Interviewer: The binder covers a run of β-strand on an acyl dehydratase from Actinomycetota, along with neighbouring helices and loops.

The target sequence is: MDARTYRVTRADLVAYAAASGDHNPIHQDEAVALSVGLPGVIAHGMYTLALVARYVDESVGHSGQIAELTAKFTKPVVVPAEGVEVVVEGELTESEGQRVVALTVTCNGEKVLGNPRAVLRA

The starting nanobody is: QLQLVESGGGLVQAGGSMRLSCAASGFSSDTEFGWHRQAPGKQRELVAKILLDDTFYDDSVKGRFTISRDNTKNTVYLQMNSLKVEDTAVYYCAATEGYGLRARIYWGQGTQVTVSS

Co-folded model of the target and the binder:
Amino acid sequence: MDARTYRVTRADLVAYAAASGDHNPIHQDEAVALSVGLPGVIAHGMYTLALVARYVDESVGHSGQIAELTAKFTKPVVVPAEGVEVVVEGELTESEGQRVVALTVTCNGEKVLGNPRAVLRA
Amino acid sequence: QLQLVESGGGLVQAGGSMRLSCAASGFSSDTEFGWHRQAPGKQRELVAKILLDDTFYDDSVKGRFTISRDNTKNTVYLQMNSLKVEDTAVYYCAATEGYGLRARIYWGQGTQVTVSS
């Protein structure tokens, strides 16, 4: 499926904190993020997974197709004051009636999720 | 086997009430459950979530919607009161499991809620 690029800003993370209830300051406060050993403000892991889900829905042309989404958080998505771009690309395969999207999610050319994968409904 | 099955959707008049149910077999007591919704042409959005005794609601539904969990029936509920036309959407039950740096999200097939004026 075609790769898509999503811009992520600190304002997006503030809005996501309100919409999700996850107000951990590592997603908004650079001094706090640095104090705990992070390279700066980072996106919520679940925000990055939401981008993946959006990519899959947009690429298959309709919503409600994801039954299971799995990933490992391997590197943080660091969001500087000017924002950052996250690139999502998936390969759809079908075997014995099961559709699976194997994903690649990168930020600044580096993978940020380990084995990101979506299982679609039959 | 891990499964989420929604029920209880349908047609309701504005100002009415409806309760959605999510049968949640195979999940532990510390699994986070949520209700999400997706209106035509819009992105899927979180409506409410519950983890143990902690609940969260989107501002658009606070005071009108209540999420609850009955562990003896392995069922998660969404009580929706004072329904509005803008609440029309497909409602999805979700279960999130995370241990350390791993995340796994399960989704139900969705149930349509249509609120008529």
């Amino acid at each position: 499926m075609d790769a898509r690029t999503y811009r992520v800003t600190r304002a997006d993370l503030v809005a996501y904190a309100a919409a999700s209830g996850d107000h951990n300051p590592i997603h908004q406060d650079e001094a706090v993020a640095l104090s705990v050993g992070l390279p700066g403000v980072i996106a919520h892991g679940m925000y990055t997974l939401a981008l993946v889900a959006r990519y899959v829905d947009e690429s298959v042309g309709h919503s409600g197709q994801i039954a299971e989404l799995t990933a490992k958080f391997t590197k943080p998505v660091v969001v500087p004051a000017e924002g950052v771009e996250v690139v999502v690309e998936g390969e759809l395969t079908e075997s014995e009636g099961q559709r699976v999207v194997a994903l690649t999610v990168t930020c600044n050319g580096e993978k940020v999720l380990g084995n990101p994968r979506a299982v679609l409904r039959a | 086997q891990l499964q989420l099955v929604e029920s209880g959707g349908g047609l309701v008049q504005a100002g009415g009430s409806m309760r959605l149910s999510c049968a949640a077999s195979g999940f532990s007591s510390d699994t986070e459950f949520g209700w999400h919704r997706q209106a035509p042409g819009k992105q899927r959005e979180l409506v409410a979530k519950i983890l143990l005794d902690d609940t969260f609601y989107d501002d658009s539904v606070k005071g009108r919607f209540t999420i609850s969990r009955d562990n003896t029936k392995n069922t998660v509920y969404l009580q929706m009161n004072s329904l509005k036309v803008e609440d029309t959407a497909v409602y999805y039950c979700a279960a999130t499991e995370g241990y350390g740096l791993r995340a796994r999200i399960y989704w139900g097939q969705g149930t349509q809620v249509t609120v008529s004026s």

How do they meet?

Designer: Every structure and outcome here is computed, with none measured at the bench. Numbering is sequential along each chain, without an antibody scheme. The binder's CDR3 and the framework after it pair backbone to backbone with target A67, L69, A71 and F73, while CDR2 lies against target A19, S20 and G21.

Interviewer: What does R104→Q do in CDR3?

Designer: Binder R104 rests against target E68 and T70, forming a salt bridge with E68. Glutamine brings a large predicted loss. No reliable pose emerges, so blaming the missing charge is only an inference.

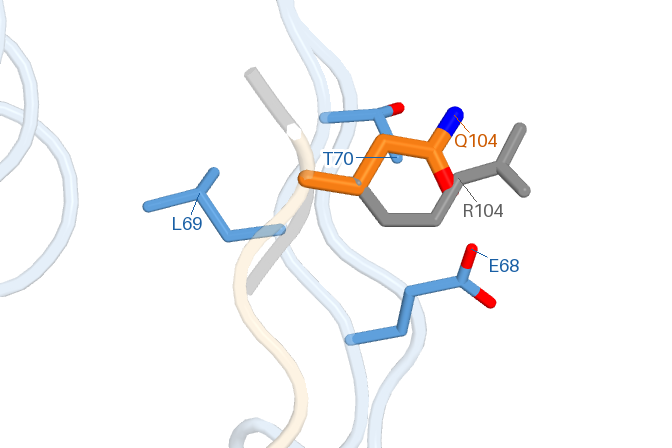
R104→Q overlaid on the earlier pose, with the old side chain gray, the new one orange and target E68, L69 and T70 blue. Here and below, any dashes link polar atoms that lie close in one sampled model; the text counts only contacts that most of the models share.

Interviewer: And L101→F/R102→G/A103→G?

Designer: Binder L101 and A103 make backbone hydrogen bonds to target F73 and A71, respectively. A103 also meets F73, and R102 grazes target A71 and K72. The modelled interface deteriorates sharply, leaving no dependable placement. Two glycines may loosen the loop too much, but no mutation is isolated.

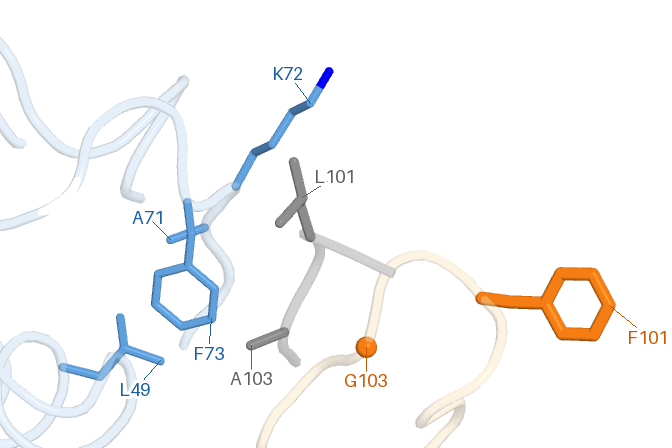
A103→G and L101→F overlaid on the earlier pose, near target L49, A71, K72 and F73.

Interviewer: What about L101→G alone?

Designer: Leucine's contact is that backbone bond to target F73. Predicted binding is stronger with glycine, making this the best design so far. The bond needs no side chain and persists, though that doesn't explain the gain.

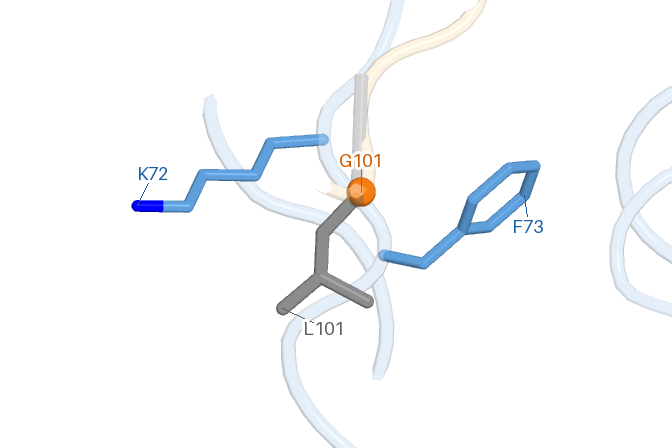
L101→G beside target K72 and F73.

Interviewer: From there, D58→V/G101→L/R102→D?

Designer: Binder D58, in CDR2, has no steady contact, G101 bonds to target F73, and R102 lies against target K72. The modelled interface improves, and all three mutations carry forward. V58 brushes target A19, the restored leucine keeps the backbone bond and now packs against F73, and D102 forms a salt bridge with K72. Replacing repulsion between positive charges with attraction plausibly helps, but the credit belongs to the set.

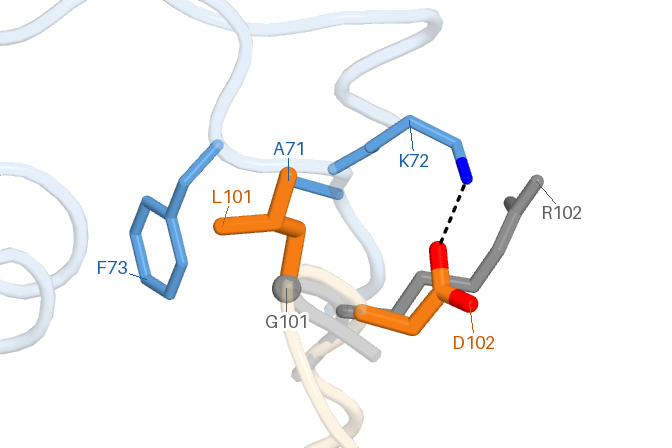
G101→L and R102→D with target A71, K72 and F73.

Interviewer: How does K49→L fare in CDR2?

Designer: Binder K49 donates a hydrogen bond to the backbone of target S20. Leucine is predicted to be very harmful, and the binder cannot be placed with confidence. A hydrocarbon side chain cannot supply that bond, which may be why.

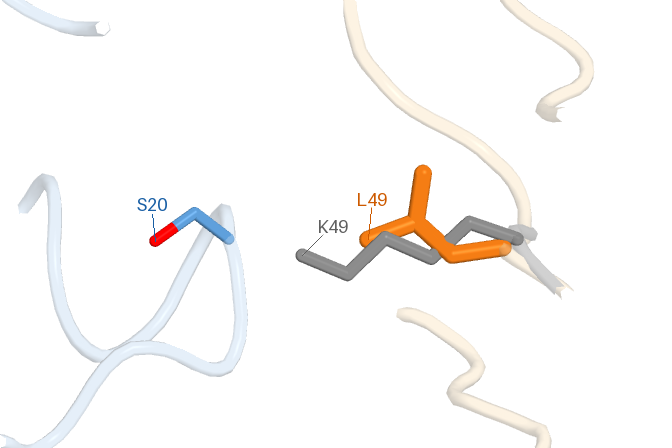
K49→L overlaid on the earlier pose, beside target S20.

Interviewer: What happens with G98→I?

Designer: This CDR3 glycine has no consistent contact with the target. Isoleucine gives a predicted gain and joins the best design so far. It only skims target M46, while binder R104 stops packing against target E68. It might add hydrophobic cover or stiffen the loop, but so light a contact explains little.

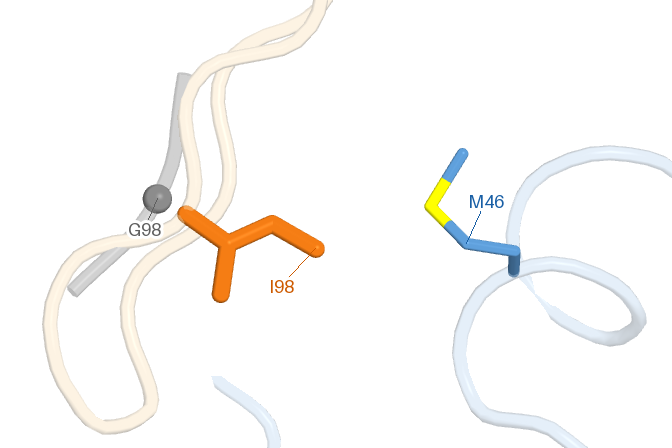
G98→I near target M46.

Interviewer: And F56→H/L101→G/A103→V?

Designer: Binder F56 covers target A19, S20 and G21, while L101 and A103 hold target F73 and A71. Predicted binding is weaker. Yet the old contacts remain, H56 adds hydrogen bonds to the A19 and G21 backbones, and V103 reaches target L49. Binder V58 and R104 also settle against target A19 and E68, respectively. These contacts don't account for the loss or single out a mutation.

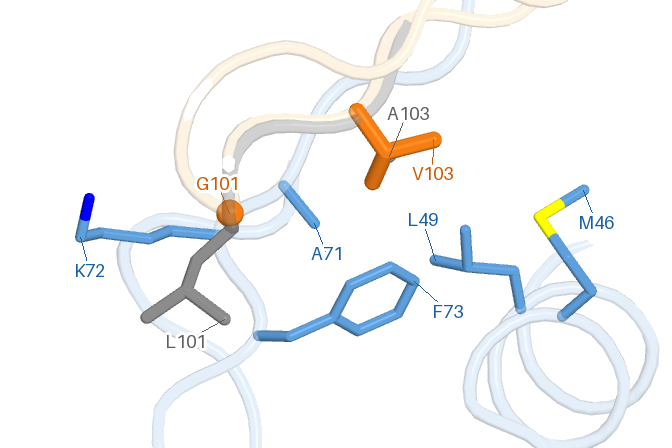
A103→V and L101→G among target M46, L49, A71, K72 and F73.

Interviewer: What does I105→H do?

Designer: Binder I105 nestles against target M46, L49 and L69, a hydrophobic patch where helix meets strand, and pairs with the L69 backbone. The predicted loss is large. Histidine keeps only the backbone bond, suggesting that a polar ring suits this greasy patch poorly.

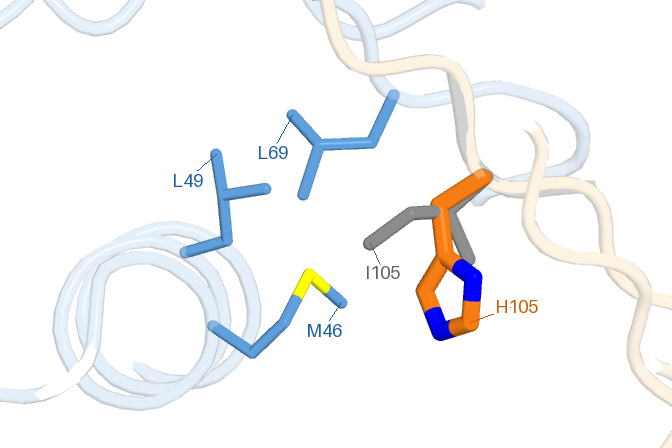
I105→H with target M46, L49 and L69.

Interviewer: How about D102→Y?

Designer: Binder D102 makes the salt bridge to target K72. The swap is predicted to be harmless but no real help, so aspartate stays. Tyrosine lies against K72, and binder R104 regains its packing on target E68. The salt bridge therefore seems replaceable, perhaps because a ring can rest along lysine's long carbon chain.

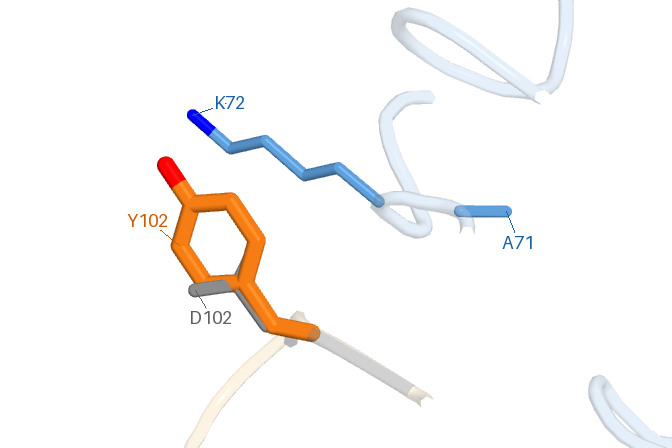
D102→Y beside target A71 and K72.

Interviewer: And next door, A103→H?

Designer: Binder A103 bonds to the target A71 backbone and touches F73. With histidine, the modelled interface deteriorates. Both contacts survive, but binder T96 loses its contact with target M46, so the larger side chain may disturb nearby packing.

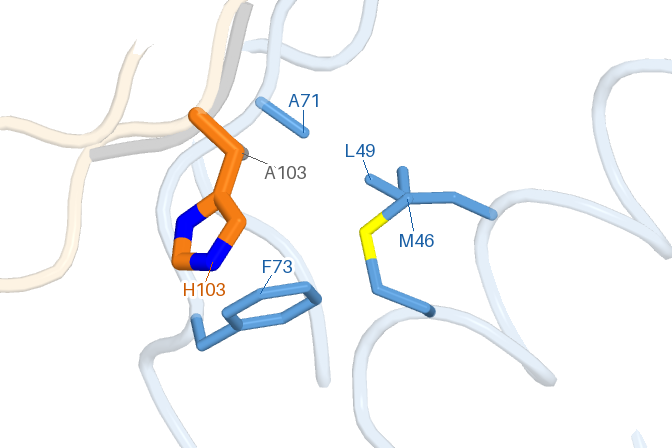
A103→H among target M46, L49, A71 and F73.

Interviewer: What comes of F56→H/L101→G/A103→D?

Designer: The original residues cover target A19 to G21 and pair with target F73 and A71. Predicted binding is far weaker, with no trustworthy pose. Putting a charge near hydrophobic side chains is probably costly. The earlier combination, differing only by valine at binder position 103, suffers less.

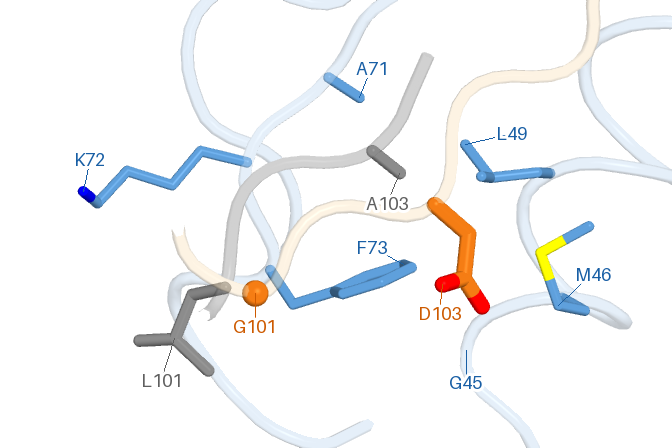
A103→D and L101→G overlaid on the earlier pose, near target M46, L49, A71 and F73.

Interviewer: And F56→Q/I98→M/L101→S?

Designer: Binder F56 spans target A19 to G21, I98 grazes target M46, and L101 bonds to target F73. Together the mutations give a predicted loss. Q56 trades A19 packing for a hydrogen bond to the target A18 backbone, M98 meets F73, and S101 adds a bond to target K72. Elsewhere, binder R44 forms a salt bridge with target D57, and binder K49 and W107 gain packing on target S20 and L69. Losing the aromatic ring may outweigh all this, although its effect isn't separated here.

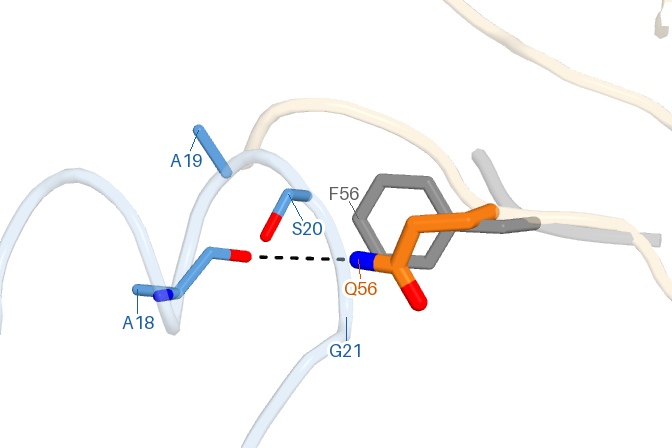
F56→Q with target A18, A19, S20 and G21.

Interviewer: What about K49→I/F56→T/I98→V?

Designer: Beforehand, these binder residues supply the hydrogen bond to target S20, the cover over A19 to G21 and the light touch on M46. The modelled interface deteriorates badly. I49 touches S20 without bonding, T56 covers only S20 and G21, and V98 has no steady partner, although binder L46 and R104 pick up target A19 and E68. The missing lysine bond is a plausible contributor, given K49→L.

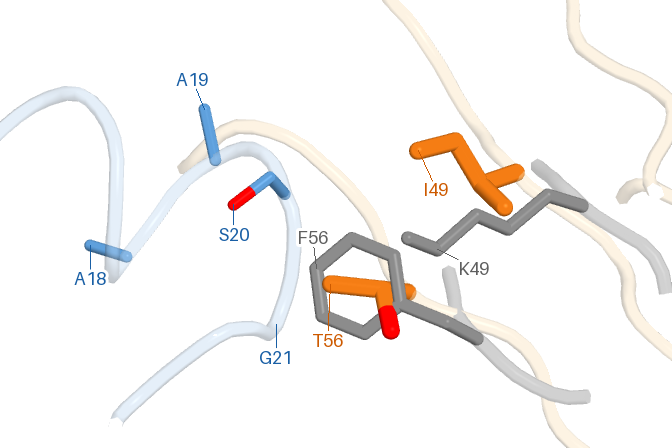
F56→T and K49→I with target A18, A19, S20 and G21.

Interviewer: How does A103→F fare?

Designer: Alanine sits against target F73, its backbone paired with A71. Phenylalanine is predicted to be very harmful. It keeps those contacts and adds packing on target L49, T70 and A71. In a tight space, that extra contact may amount to crowding.

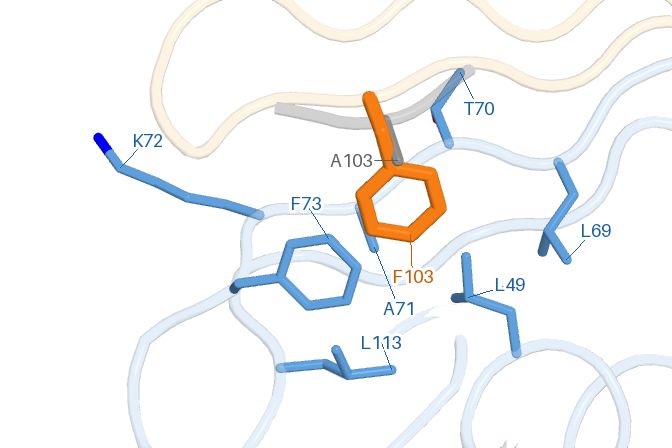
A103→F among target L49, T70, A71, F73 and their neighbours.

Interviewer: And F56→S?

Designer: The binder's ring lies across target A19, S20 and G21, where a helix ends. Predicted binding weakens with serine. It hydrogen-bonds to the S20 backbone but loses the ring's packing. Binder L46 and K49 gain packing on target A19 and S20, and binder R44 forms a salt bridge with target D57. A broad, nonpolar face seems to suit these small residues better than an added hydrogen bond does.

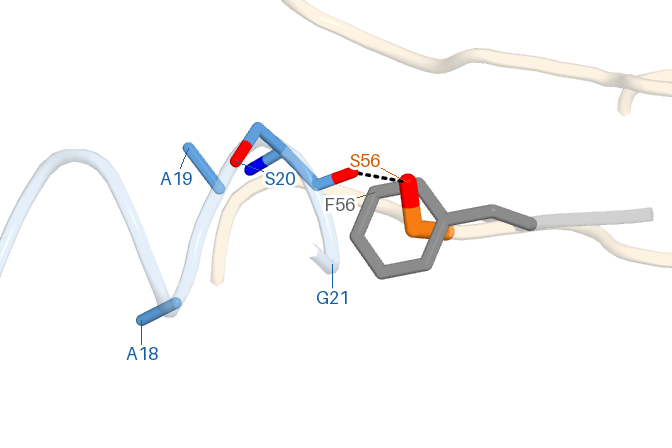
F56→S beside target A18, A19, S20 and G21.

Interviewer: What does I105→Y do?

Designer: Isoleucine contacts target M46, L49 and L69. Tyrosine produces a large predicted loss. It retains M46 and the L69 backbone bond, but no longer packs against either leucine. As with histidine, a flat ring with a polar group probably fits worse than a branched aliphatic chain.

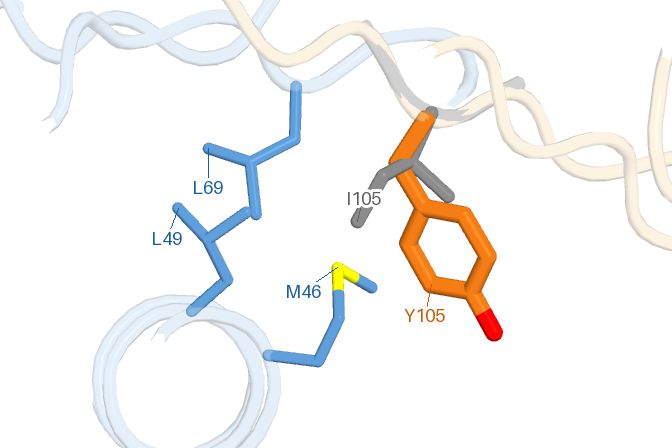
I105→Y with target M46, L49 and L69.

Interviewer: And R104→I?

Designer: In the best design so far, binder R104 rests on target T70, without its initial salt bridge. Isoleucine is predicted to be harmful, though it touches both target E68 and T70. Contacts alone don't explain that. Since glutamine also loses ground, a positive charge near E68 may matter even without a steady bridge.

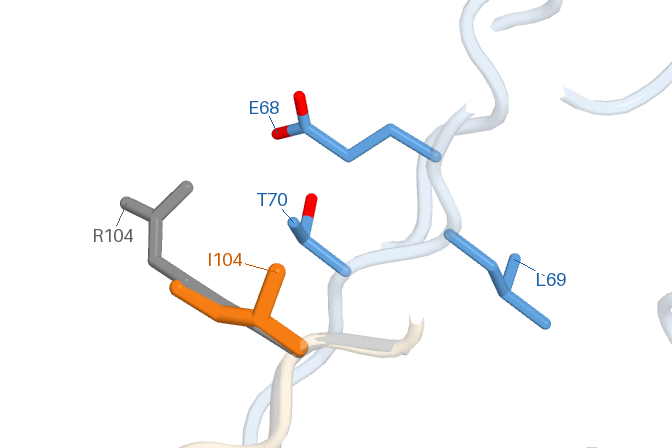
R104→I beside target E68, L69 and T70.

Interviewer: What about A103→M?

Designer: Alanine has its backbone bond to target A71 and its contact with F73. Predicted binding is much weaker with methionine. It keeps both and reaches target M46 and L49, while binder T96 loses M46. Even a flexible hydrophobic side chain appears too bulky here.

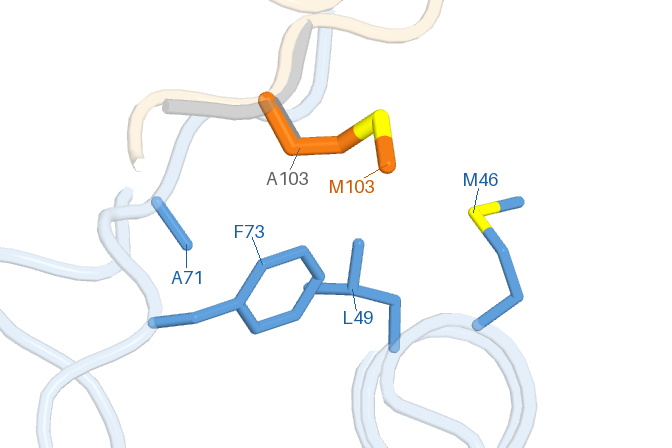
A103→M among target M46, L49, A71 and F73.

Interviewer: Which design comes out best overall?

Designer: The one carrying D58→V/G98→I/R102→D, with leucine at binder position 101 as at the start. Its modelled interface is confident and far better than the starting one.

Its sequence is: QLQLVESGGGLVQAGGSMRLSCAASGFSSDTEFGWHRQAPGKQRELVAKILLDDTFYVDSVKGRFTISRDNTKNTVYLQMNSLKVEDTAVYYCAATEIYGLDARIYWGQGTQVTVSS

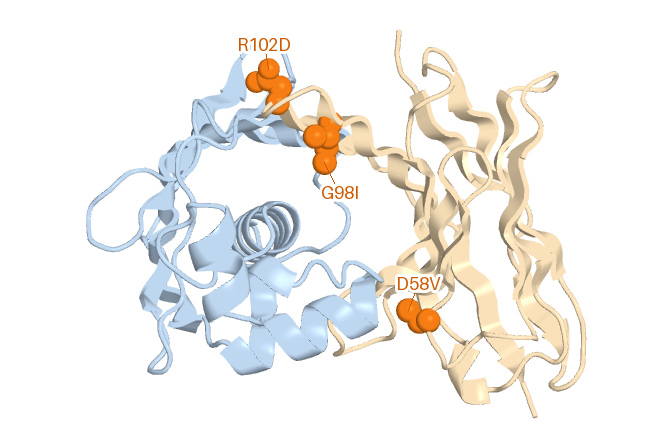
The whole complex, with the target pale blue, the binder pale orange and the side chains of D58→V/G98→I/R102→D as orange spheres.

Interviewer: So what does this target want from a binder?

Designer: The predictions favor backbone pairing from binder positions 101, 103, 105 and 107 to target F73, A71, L69 and A67. Along that stretch of the binder, they prefer a small alanine at 103, arginine at 104 near target E68 and T70, and isoleucine at 105 against target M46, L49 and L69. Binder position 101 can pair through leucine or glycine, 102 accepts aspartate or tyrosine opposite target K72, and 98 does better with isoleucine than glycine. In CDR2, they favor K49 bonding to the target S20 backbone and F56 covering the helix end.

They disfavor bulk or negative charge at binder position 103, polar rings at 105, removing the positive side chains at 49 or 104, and smaller polar residues at 56. Extra contacts alone are a poor guide, since several variants add them while predicted binding weakens.